The substrate-binding protein of a LysR-family transcriptional regulator from Lactobacillus intestinalis presents a binder with a mixed chemical problem. Its site combines exposed greasy side chains, which reward close burial, with acidic and basic groups that must be answered by opposite charge or left in water. Along one side runs the open edge of a β-strand, whose backbone can pair with a strand supplied from outside. LysR-type regulators are bacterial transcription factors that typically respond to small molecules. Every statement about binding here rests on computed interface scores and modelled structures; none of it was measured.

Target sequence: MPLYNEEIIGITRKDHPLTQYPQVSLTDLLPYHLITYFSQTSIGKKITSTFLNYNSNLSIAGEGNDELSLATQVLANDVVGIVVNNHFLDSFDIAKIKINLPKNTRTVFLAYNPKVKMSQSIQLLINLMNKNKA

Starting binder, a 64-residue minibinder: SKVLHFVKMLNRNKNDPEKMQMFIEMFRELMKGEFSKGEIEDIIKQAVKMVLHPEETGVELKET

The two are predicted to dock like this:
């Protein structure tokens, strides 16, 4: 069961030049070093391949296993993070940069085993996961 | 949803108990005022069970 499509965004320090635009294209990212999830992860592979298929001259490298690690690196370095938008990022003093991507989607879904009866507690959790779909 | 993002972060870090605990603590703080303490602990318990024991729950979070 698909839960929702996730938005891929840039993150930067608040003084970064990209913050002056309401959104940026992948071409606008060419001057900058981009960091994202480790390439051995499914999301890191997806992001890296999407960006390099658009333009093989993009400077993108896998440098973290989650959005928080990448946000920490963005605060410490002059880099642009390419991450999935989420609420945990709201605790960091970073800017979120809207990226204009064709089909900027990553599907998160639940795989069910029909031979296992789902408890009411797990069903309630699933219902809470589905609230306020983006 | 905040709950979805929490389960996703647990799933990505299921092999790192210290990171899992860090996200659990962040979730408690994030959800204060939205749910009671008991409700928050129940959500955490079921999220951990879904992530670590999908064979028992019959459901597994997947990402493409």
């Amino acid at each position: 069961m698909p839960l929702y499509n996730e938005e891929i965004i840039g993150i930067t320090r608040k003084d970064h030049p990209l913050t002056q635009y309401p959104q940026v294209s992948l071409t606008d990212l060419l001057p900058y070093h981009l960091i994202t999830y480790f390439s051995q992860t499914s999301i890191g592979k997806k992001i890296t391949s999407t960006f390099l298929n658009y333009n093989s001259n993009l400077s993108i490298a896998g440098e973290g296993n989650d959005e928080l690690s990448l946000a920490t690196q963005v605060l410490a370095n002059d880099v642009v993070g390419i991450v999935v938008n989420n609420h945990f990022l709201d605790s960091f003093d970073i800017a979120k940069i809207k990226i204009n991507l064709p089909k900027n989607t990553r599907t998160v879904f639940l795989a069910y085993n029909p031979k296992v009866k789902m408890s009411q507690s797990i069903q309630l959790l699933i219902n809470l996961m589905n609230k306020n779909k983006a | 949803s905040k709950v979805l993002h929490f389960v996703k972060m647990l799933n990505r870090n299921k092999n790192d108990p210290e990171k899992m605990q860090m996200f659990i603590e962040m979730f408690r703080e994030l959800m204060k005022g939205e749910f009671s303490k008991g409700e928050i602990e129940d959500i955490i318990k079921q999220a951990v069970k879904m992530v670590l024991h999908p064979e028992e729950t019959g459901v597994e979070l997947k990402e493409t």

In the starting model, the binder's first helix lay over the target's Tyr4, His87, Phe88 and Met129, and its second faced Asn65, Asp66, Leu68 and Phe88. The third helix covered the target's Leu125, Ile126 and Leu128, while a C-terminal strand, residues 59 to 63, paired with the target strand around Phe109 to Ala111. This design was the first reference. Each variant was compared with the reference of the moment and replaced it only if predicted to be better.

Histidine 5 to phenylalanine, with valine 7 to isoleucine

Both mutations lay in the binder's first helix. His5 hydrogen-bonded to the target's Tyr4 and to the backbone of His87, and packed against Asn86 and His87; Val7 packed on Met129. What the pair did to this binder, by prediction, was to leave affinity about the same, so the starting design remained the reference. Phe5 rested on Asn86 and Phe88 without hydrogen bonds, while Ile7 reached Leu125 as well as Met129. Added hydrophobic contact may have offset the lost polar contacts, though the two effects cannot be separated.

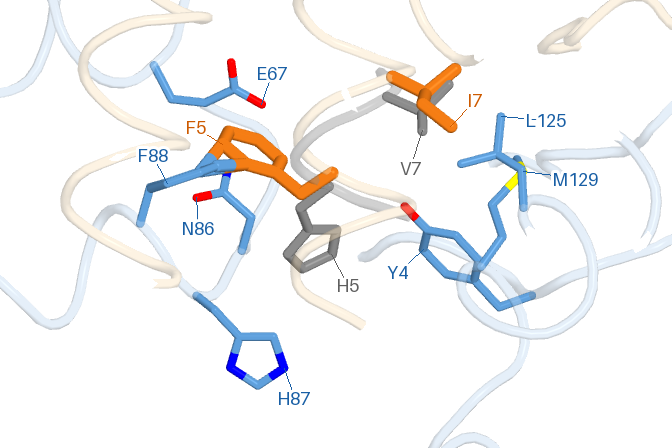
Histidine 5 to phenylalanine and valine 7 to isoleucine, with old side chains in gray, new ones in orange and target residues, including His87, Phe88 and Met129, in blue. Only one of the repeated predictions is pictured each time, with dashes for its possible hydrogen bonds; a bond that most other predictions lack is treated as absent in the text.

Leucine 30 to methionine

Leu30, on the binder's second helix, made only marginal contact with the target's Phe88. The predicted affinity for leucine 30 to methionine was a plain improvement over the reference, and the variant became the new reference. Met30 packed against both His87 and Phe88. The likely reason is reach: methionine is longer and more flexible than leucine, yet still hydrophobic. Some contacts elsewhere were lost, including a hydrogen bond from Ser1 to the backbone of the target's Leu128.

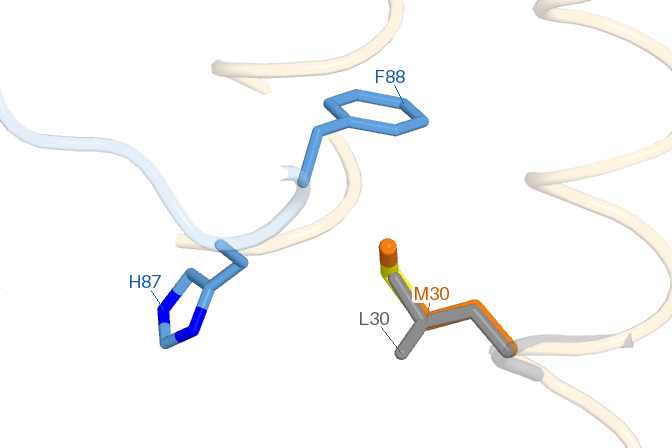
Leucine 30 to methionine, beside the target's His87 and Phe88.

Histidine 5 to aspartate

In the new reference, His5 packed on the target's Tyr4, Asn86, His87 and Phe88 and hydrogen-bonded to the backbone of His87. With aspartate in its place, binding would probably be much improved, according to the model, and Asp5 was carried forward. The shorter side chain gave up its packing on Tyr4 and His87, but kept the bond to the His87 backbone and added one to the His87 side chain. An acidic group beside a histidine, which can carry positive charge, is a plausible source of the gain.

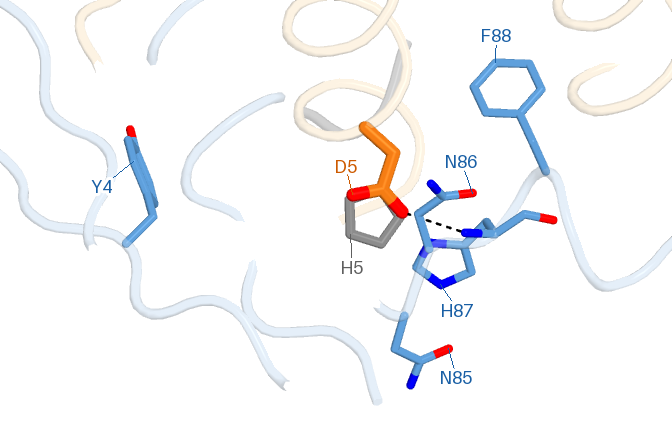
Histidine 5 to aspartate, with the target's Tyr4, Asn86, His87 and Phe88.

Serine 1 to valine, with methionine 30 to glutamine

Ser1, at the binder's N-terminus, hydrogen-bonded to the backbone of the target's Leu128 and Met129, and Met30 packed on His87 and Phe88. The double mutation rendered the binder far less sticky toward the target in the computation, and the reference was kept. Val1 lost both hydrogen bonds and merely grazed His87 and Asn132. Gln30 bonded to His87 and still packed on Phe88. Valine's side chain cannot hydrogen-bond, which may account for part of the loss, but glutamine's share is unknown.

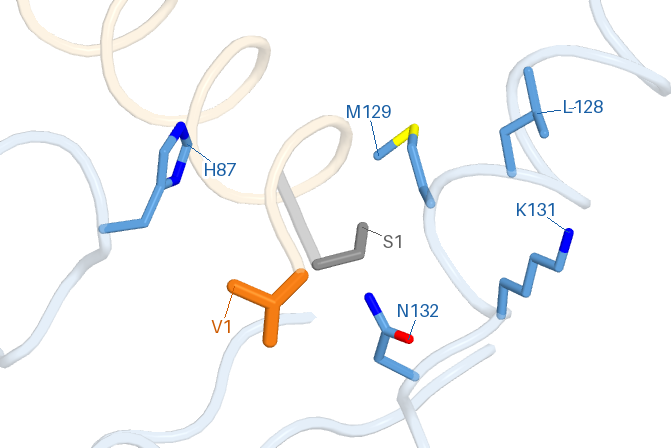
Serine 1 to valine, near the target's Leu128, Met129 and Lys131.

Methionine 30 to leucine, with valine 59 to isoleucine

The first mutation restored the starting residue at position 30, where Met30 touched the target's His87 and Phe88. The second enlarged Val59, a strand residue packed on Leu110, Tyr112 and Ile126. The predicted consequence for complex formation was a loss, and neither change was kept. Leu30 packed on Phe88 alone, whereas Ile59 held the same three contacts as valine. The shorter reach of leucine may have contributed, but the pair does not isolate it.

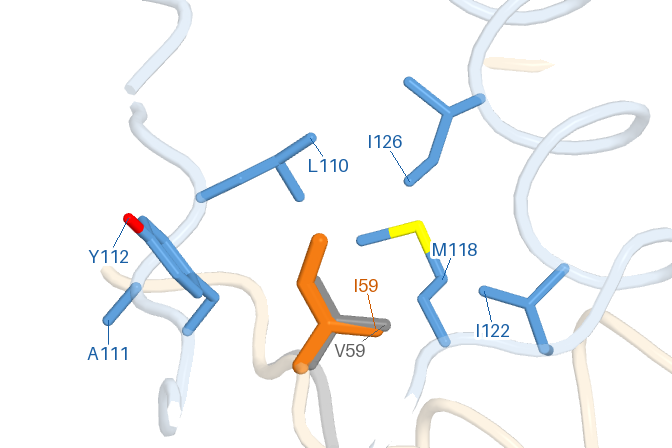
Valine 59 to isoleucine, with the target's Leu110, Tyr112 and Ile126.

Methionine 30 to glutamate, with threonine 64 to valine

Met30 again began in contact with the target's His87 and Phe88. Thr64, near the C-terminus, paired with Thr107 through its backbone, hydrogen-bonded to that residue through its side chain, and packed on Phe109. The predicted affinity class of the double variant was compromised, so the reference stood. Glu30 packed on and hydrogen-bonded to His87 but left Phe88. Val64 preserved the backbone pairing and lost the side-chain bonds. A charged group is poorly suited to an aromatic surface, one possible factor among the two changes.

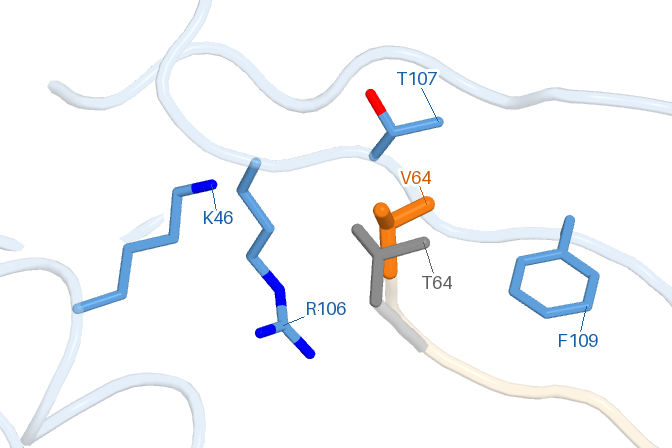
Threonine 64 to valine, beside the target's Thr107 and Phe109.

Lysine 8 to serine, with leucine 61 to proline

Lys8, in the first helix, formed a salt bridge with the target's Glu6; Leu61, in the binder's strand, packed on Val108 and Leu110. What these mutations did together, in the model, was to lower affinity, and the reference was unchanged. Ser8 hardly met Glu6, and Pro61 made only slight contact with Phe109 and Leu110. The variant thus gave up a charge pair and a hydrophobic contact at once, and proline is also generally awkward within a strand. Their separate costs remain unresolved.

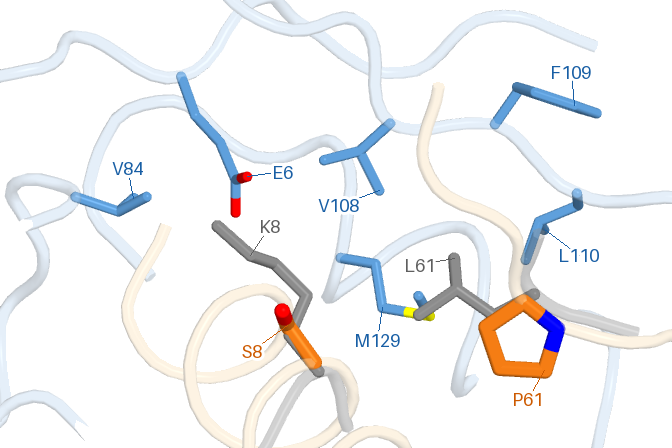
Lysine 8 to serine and leucine 61 to proline, with the target's Glu6, Val108 and Leu110.

Methionine 30 to tyrosine

This single mutation replaced the flexible Met30, packed on the target's His87 and Phe88, with a larger aromatic residue. The prediction for methionine 30 to tyrosine was a steep decline from the reference, which was retained. Tyr30 packed on His87, bonded to its backbone and gained a hydrogen bond to Asp90, but no longer packed on Phe88. A bulky, rigid ring may fit less well here than a slim thioether chain, and the new polar contacts evidently did not compensate in the model.

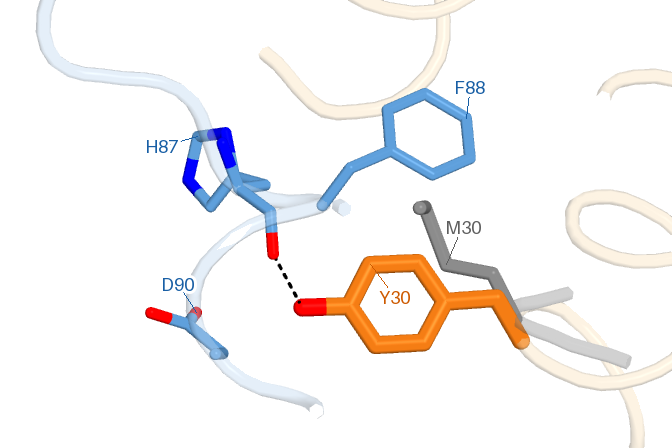
Methionine 30 to tyrosine, near the target's His87, Phe88 and Asp90.

Aspartate 5 to glutamate

Asp5 packed on the target's Asn86 and Phe88 and hydrogen-bonded to both the backbone and the side chain of His87. Glutamate keeps the charge and adds one methylene group. Were this change made, binding would probably be badly compromised, so aspartate stayed. Glu5 retained every one of those contacts and added packing on His87. The contacts therefore do not explain the result; the extra length may impose a strain that they do not reveal.

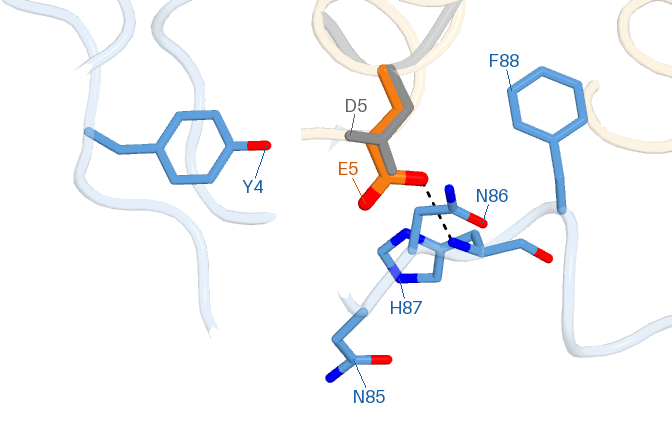
Aspartate 5 to glutamate, with the target's Asn86, His87 and Phe88.

Lysine 19 to tyrosine, with methionine 26 to phenylalanine

Both positions were in the second helix. Lys19 formed a salt bridge with the target's Asp66, and Met26 packed on Leu68 and Phe88. The model rendered the double variant much less sticky toward the target, and the reference was kept. Tyr19 packed on Asn65 without replacing the salt bridge, while Phe26 kept Phe88 but lost Leu68. Loss of the charge pair is a reasonable contributor, although the change at position 26 prevents a firm assignment.

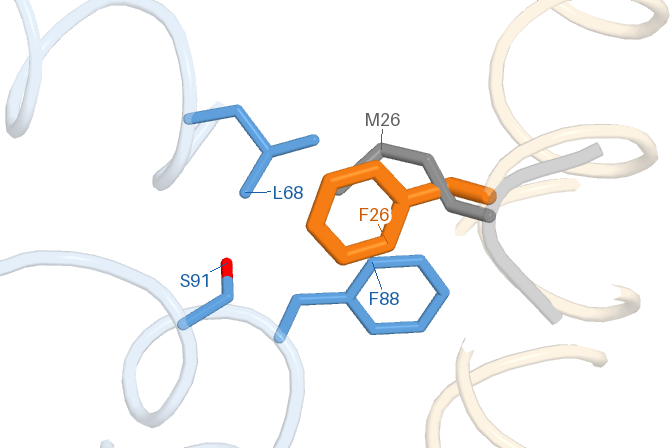
Methionine 26 to phenylalanine, beside the target's Leu68, Phe88 and Ser91.

Leucine 4 to methionine

The binder's Leu4, in the first helix, packed on the target's Tyr4 and Met129. This mutation exchanged a compact, branched side chain for a longer, unbranched one. Its predicted consequence for complex formation was a loss, and leucine was retained. Met4 touched the same two target residues, so its own contacts offer no explanation. The difference in side-chain shape may matter, but that remains a guess.

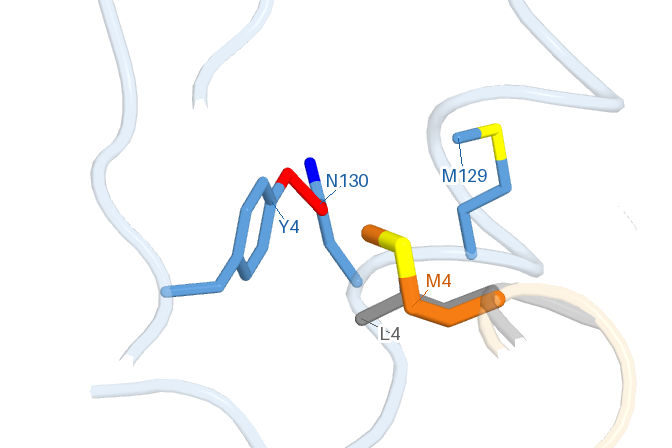
Leucine 4 to methionine, with the target's Tyr4, Met129 and Asn130.

Methionine 9 to leucine, with phenylalanine 23 to isoleucine

Met9, in the first helix, packed on the target's Glu67 and Phe88; Phe23, in the second, packed on Leu68 and Phe88. The predicted affinity class was improved, by a plain margin, and both mutations entered the new reference. Leu9 packed on Asp66, Leu68 and Phe88, and Ile23 on Phe88. Nearby, Arg12 exchanged its salt bridge with Glu67 for a hydrogen bond to the backbone of Asn65, and Asn13 bonded to Asn65 and Asp66. The more compact pair may allow a closer fit, but neither mutation can claim the gain alone.

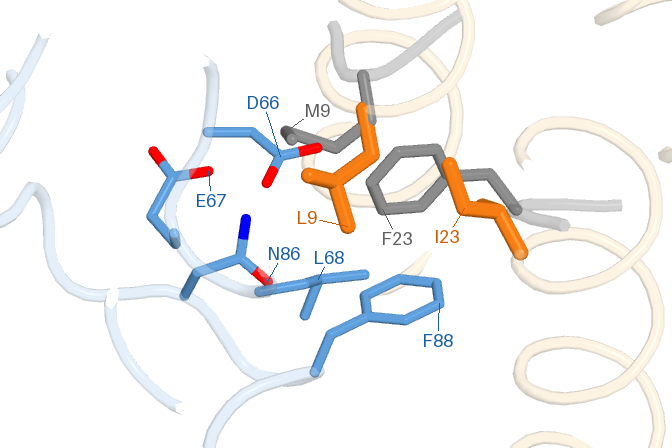
Methionine 9 to leucine and phenylalanine 23 to isoleucine, around the target's Asp66, Leu68 and Phe88.

Glutamate 63 to glutamine, with threonine 64 to glutamine

Glu63, at the end of the binder's strand, had only marginal contacts, among them the target's Thr107 and Phe109. Thr64 used its backbone to bond with Ser42 and Thr107, and packed on Thr107 and Phe109. What the two glutamines did, by prediction, was to keep affinity about the same; the reference did not change. Gln64 kept the backbone pairing with Thr107 but lost the other contacts, and Gln63 remained peripheral. The surviving backbone pairing may explain the tolerance.

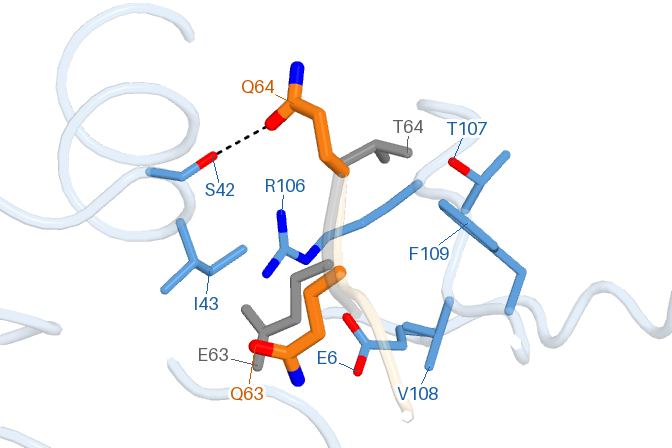
Glutamate 63 and threonine 64, both to glutamine, with the target's Ser42, Thr107 and Phe109.

Glutamate 55 to tryptophan

Glu55 sat in the loop before the binder's strand, with no more than a passing contact to the target's Val116. The mutation replaced a small acidic side chain with a large aromatic one. The prediction showed no clear departure from the reference, and glutamate was kept. Trp55 was no more engaged with Val116 than its predecessor. Size and aromaticity probably have little to act on where the target is out of reach.

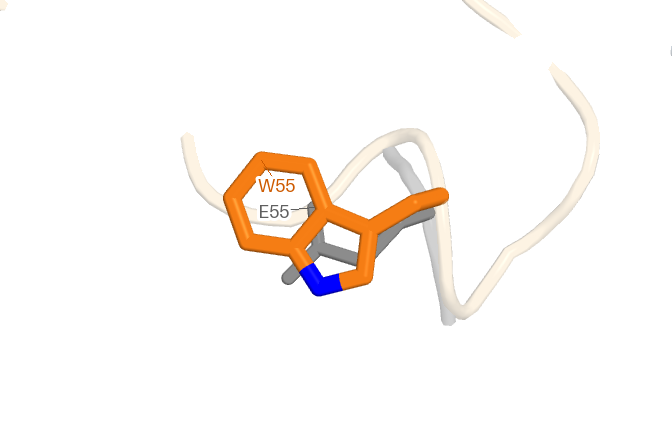
Glutamate 55 to tryptophan, where no target residue is close enough to be drawn.

Leucine 9 to threonine, with valine 59 to methionine

Leu9 packed on the target's Asp66, Leu68 and Phe88; Val59 packed on Leu110, Tyr112 and Ile126. With both mutations made, binding would probably be severely compromised, and the reference was retained. Thr9 kept Leu68 and bonded to Asn86 but lost Phe88, while Met59 held its former contacts and added Met118. The smaller, more polar threonine likely served the hydrophobic patch less well, though methionine's contribution was not isolated.

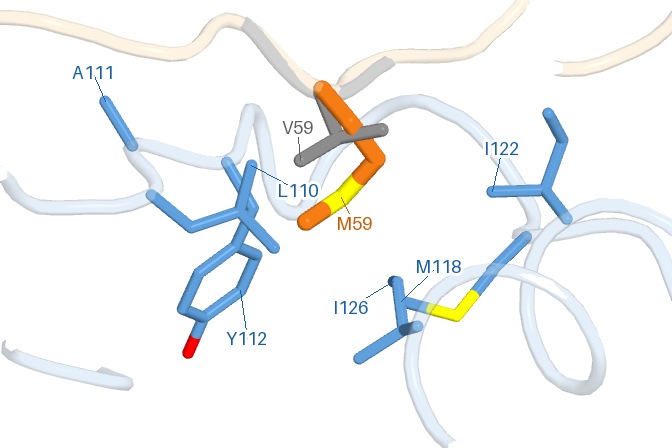
Valine 59 to methionine, near the target's Leu110, Tyr112, Met118 and Ile126.

Serine 1 to threonine

Ser1 hydrogen-bonded to the backbone of the target's Leu128 and Met129. Threonine retains the hydroxyl group and adds a methyl. In the computation this mutation made the binder far less sticky toward the target, and serine was kept. Thr1 preserved both hydrogen bonds and also packed on Met129 and Lys131, so the local contacts do not account for the decline. The added bulk may be poorly accommodated, but this is only an inference.

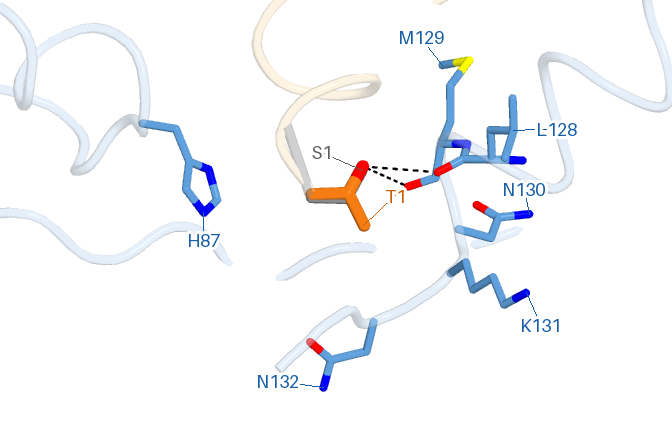
Serine 1 to threonine, with the target's Leu128, Met129 and Lys131.

Glycine 58 to valine

Gly58, just ahead of the binder's strand, formed a backbone-to-backbone hydrogen bond with the target's Asn113. Valine adds a branched side chain at this point. The predicted consequence for complex formation was a large loss, and glycine was retained. Val58 kept the bond and packed on Val116, but the neighboring Val59 no longer packed on Tyr112. Glycine tolerates backbone shapes that branched residues resist, which may be why the added contact brought no benefit.

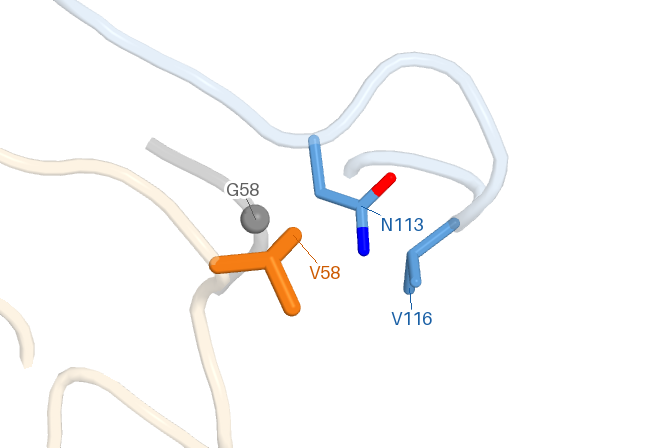
Glycine 58 to valine, beside the target's Asn113 and Val116.

The overall best

The best design overall was the last reference, carrying aspartate 5, leucine 9, isoleucine 23 and methionine 30. It was predicted to be far better than the starting binder, with a confidently modelled interface.

Final binder: SKVLDFVKLLNRNKNDPEKMQMIIEMFREMMKGEFSKGEIEDIIKQAVKMVLHPEETGVELKET

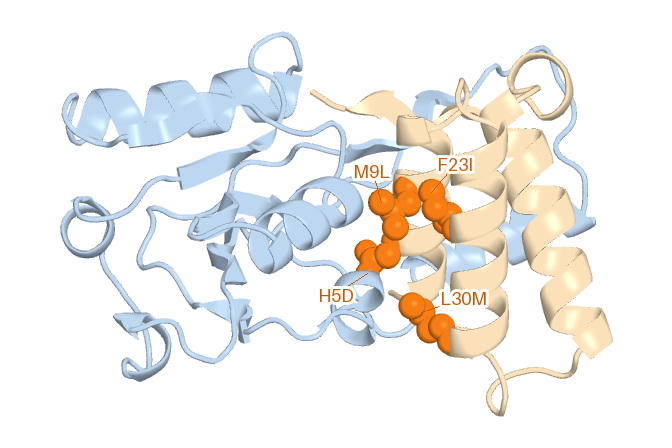
The whole final complex, with the target in pale blue, the binder in pale orange and the side chains that differ from the start as orange spheres.

What this target wants from a binder

The predictions favor a first helix that meets His87 and Phe88 of the target with two kinds of chemistry. Position 5 suits a short acid: aspartate far surpassed histidine, and lengthening it to glutamate was costly despite similar contacts. Position 30 suits a flexible hydrophobic chain. Methionine beat leucine, and tyrosine did much worse; glutamine and glutamate also appeared in weaker variants, but always with a second mutation.

Around Leu68 and Phe88, leucine 9 and isoleucine 23 are favored as a pair. Lysines 8 and 19 plausibly answer the target's Glu6 and Asp66, although their replacements were never tested alone. Serine 1 and leucine 4 are best left in place, since even conservative substitutions were predicted to weaken binding.

Along the strand edge, backbone pairing appears to be the foundation, with glycine 58 leading into it and hydrophobic residues at 59 and 61 facing the target. The individual value of those two side chains remains uncertain. Positions 55, 63 and 64 seem more permissive, though threonine 64 to valine accompanied a loss in a double variant. What to avoid is added bulk at tight positions, and the assumption that more contacts mean stronger binding: several variants kept or gained contacts and were still predicted to be worse.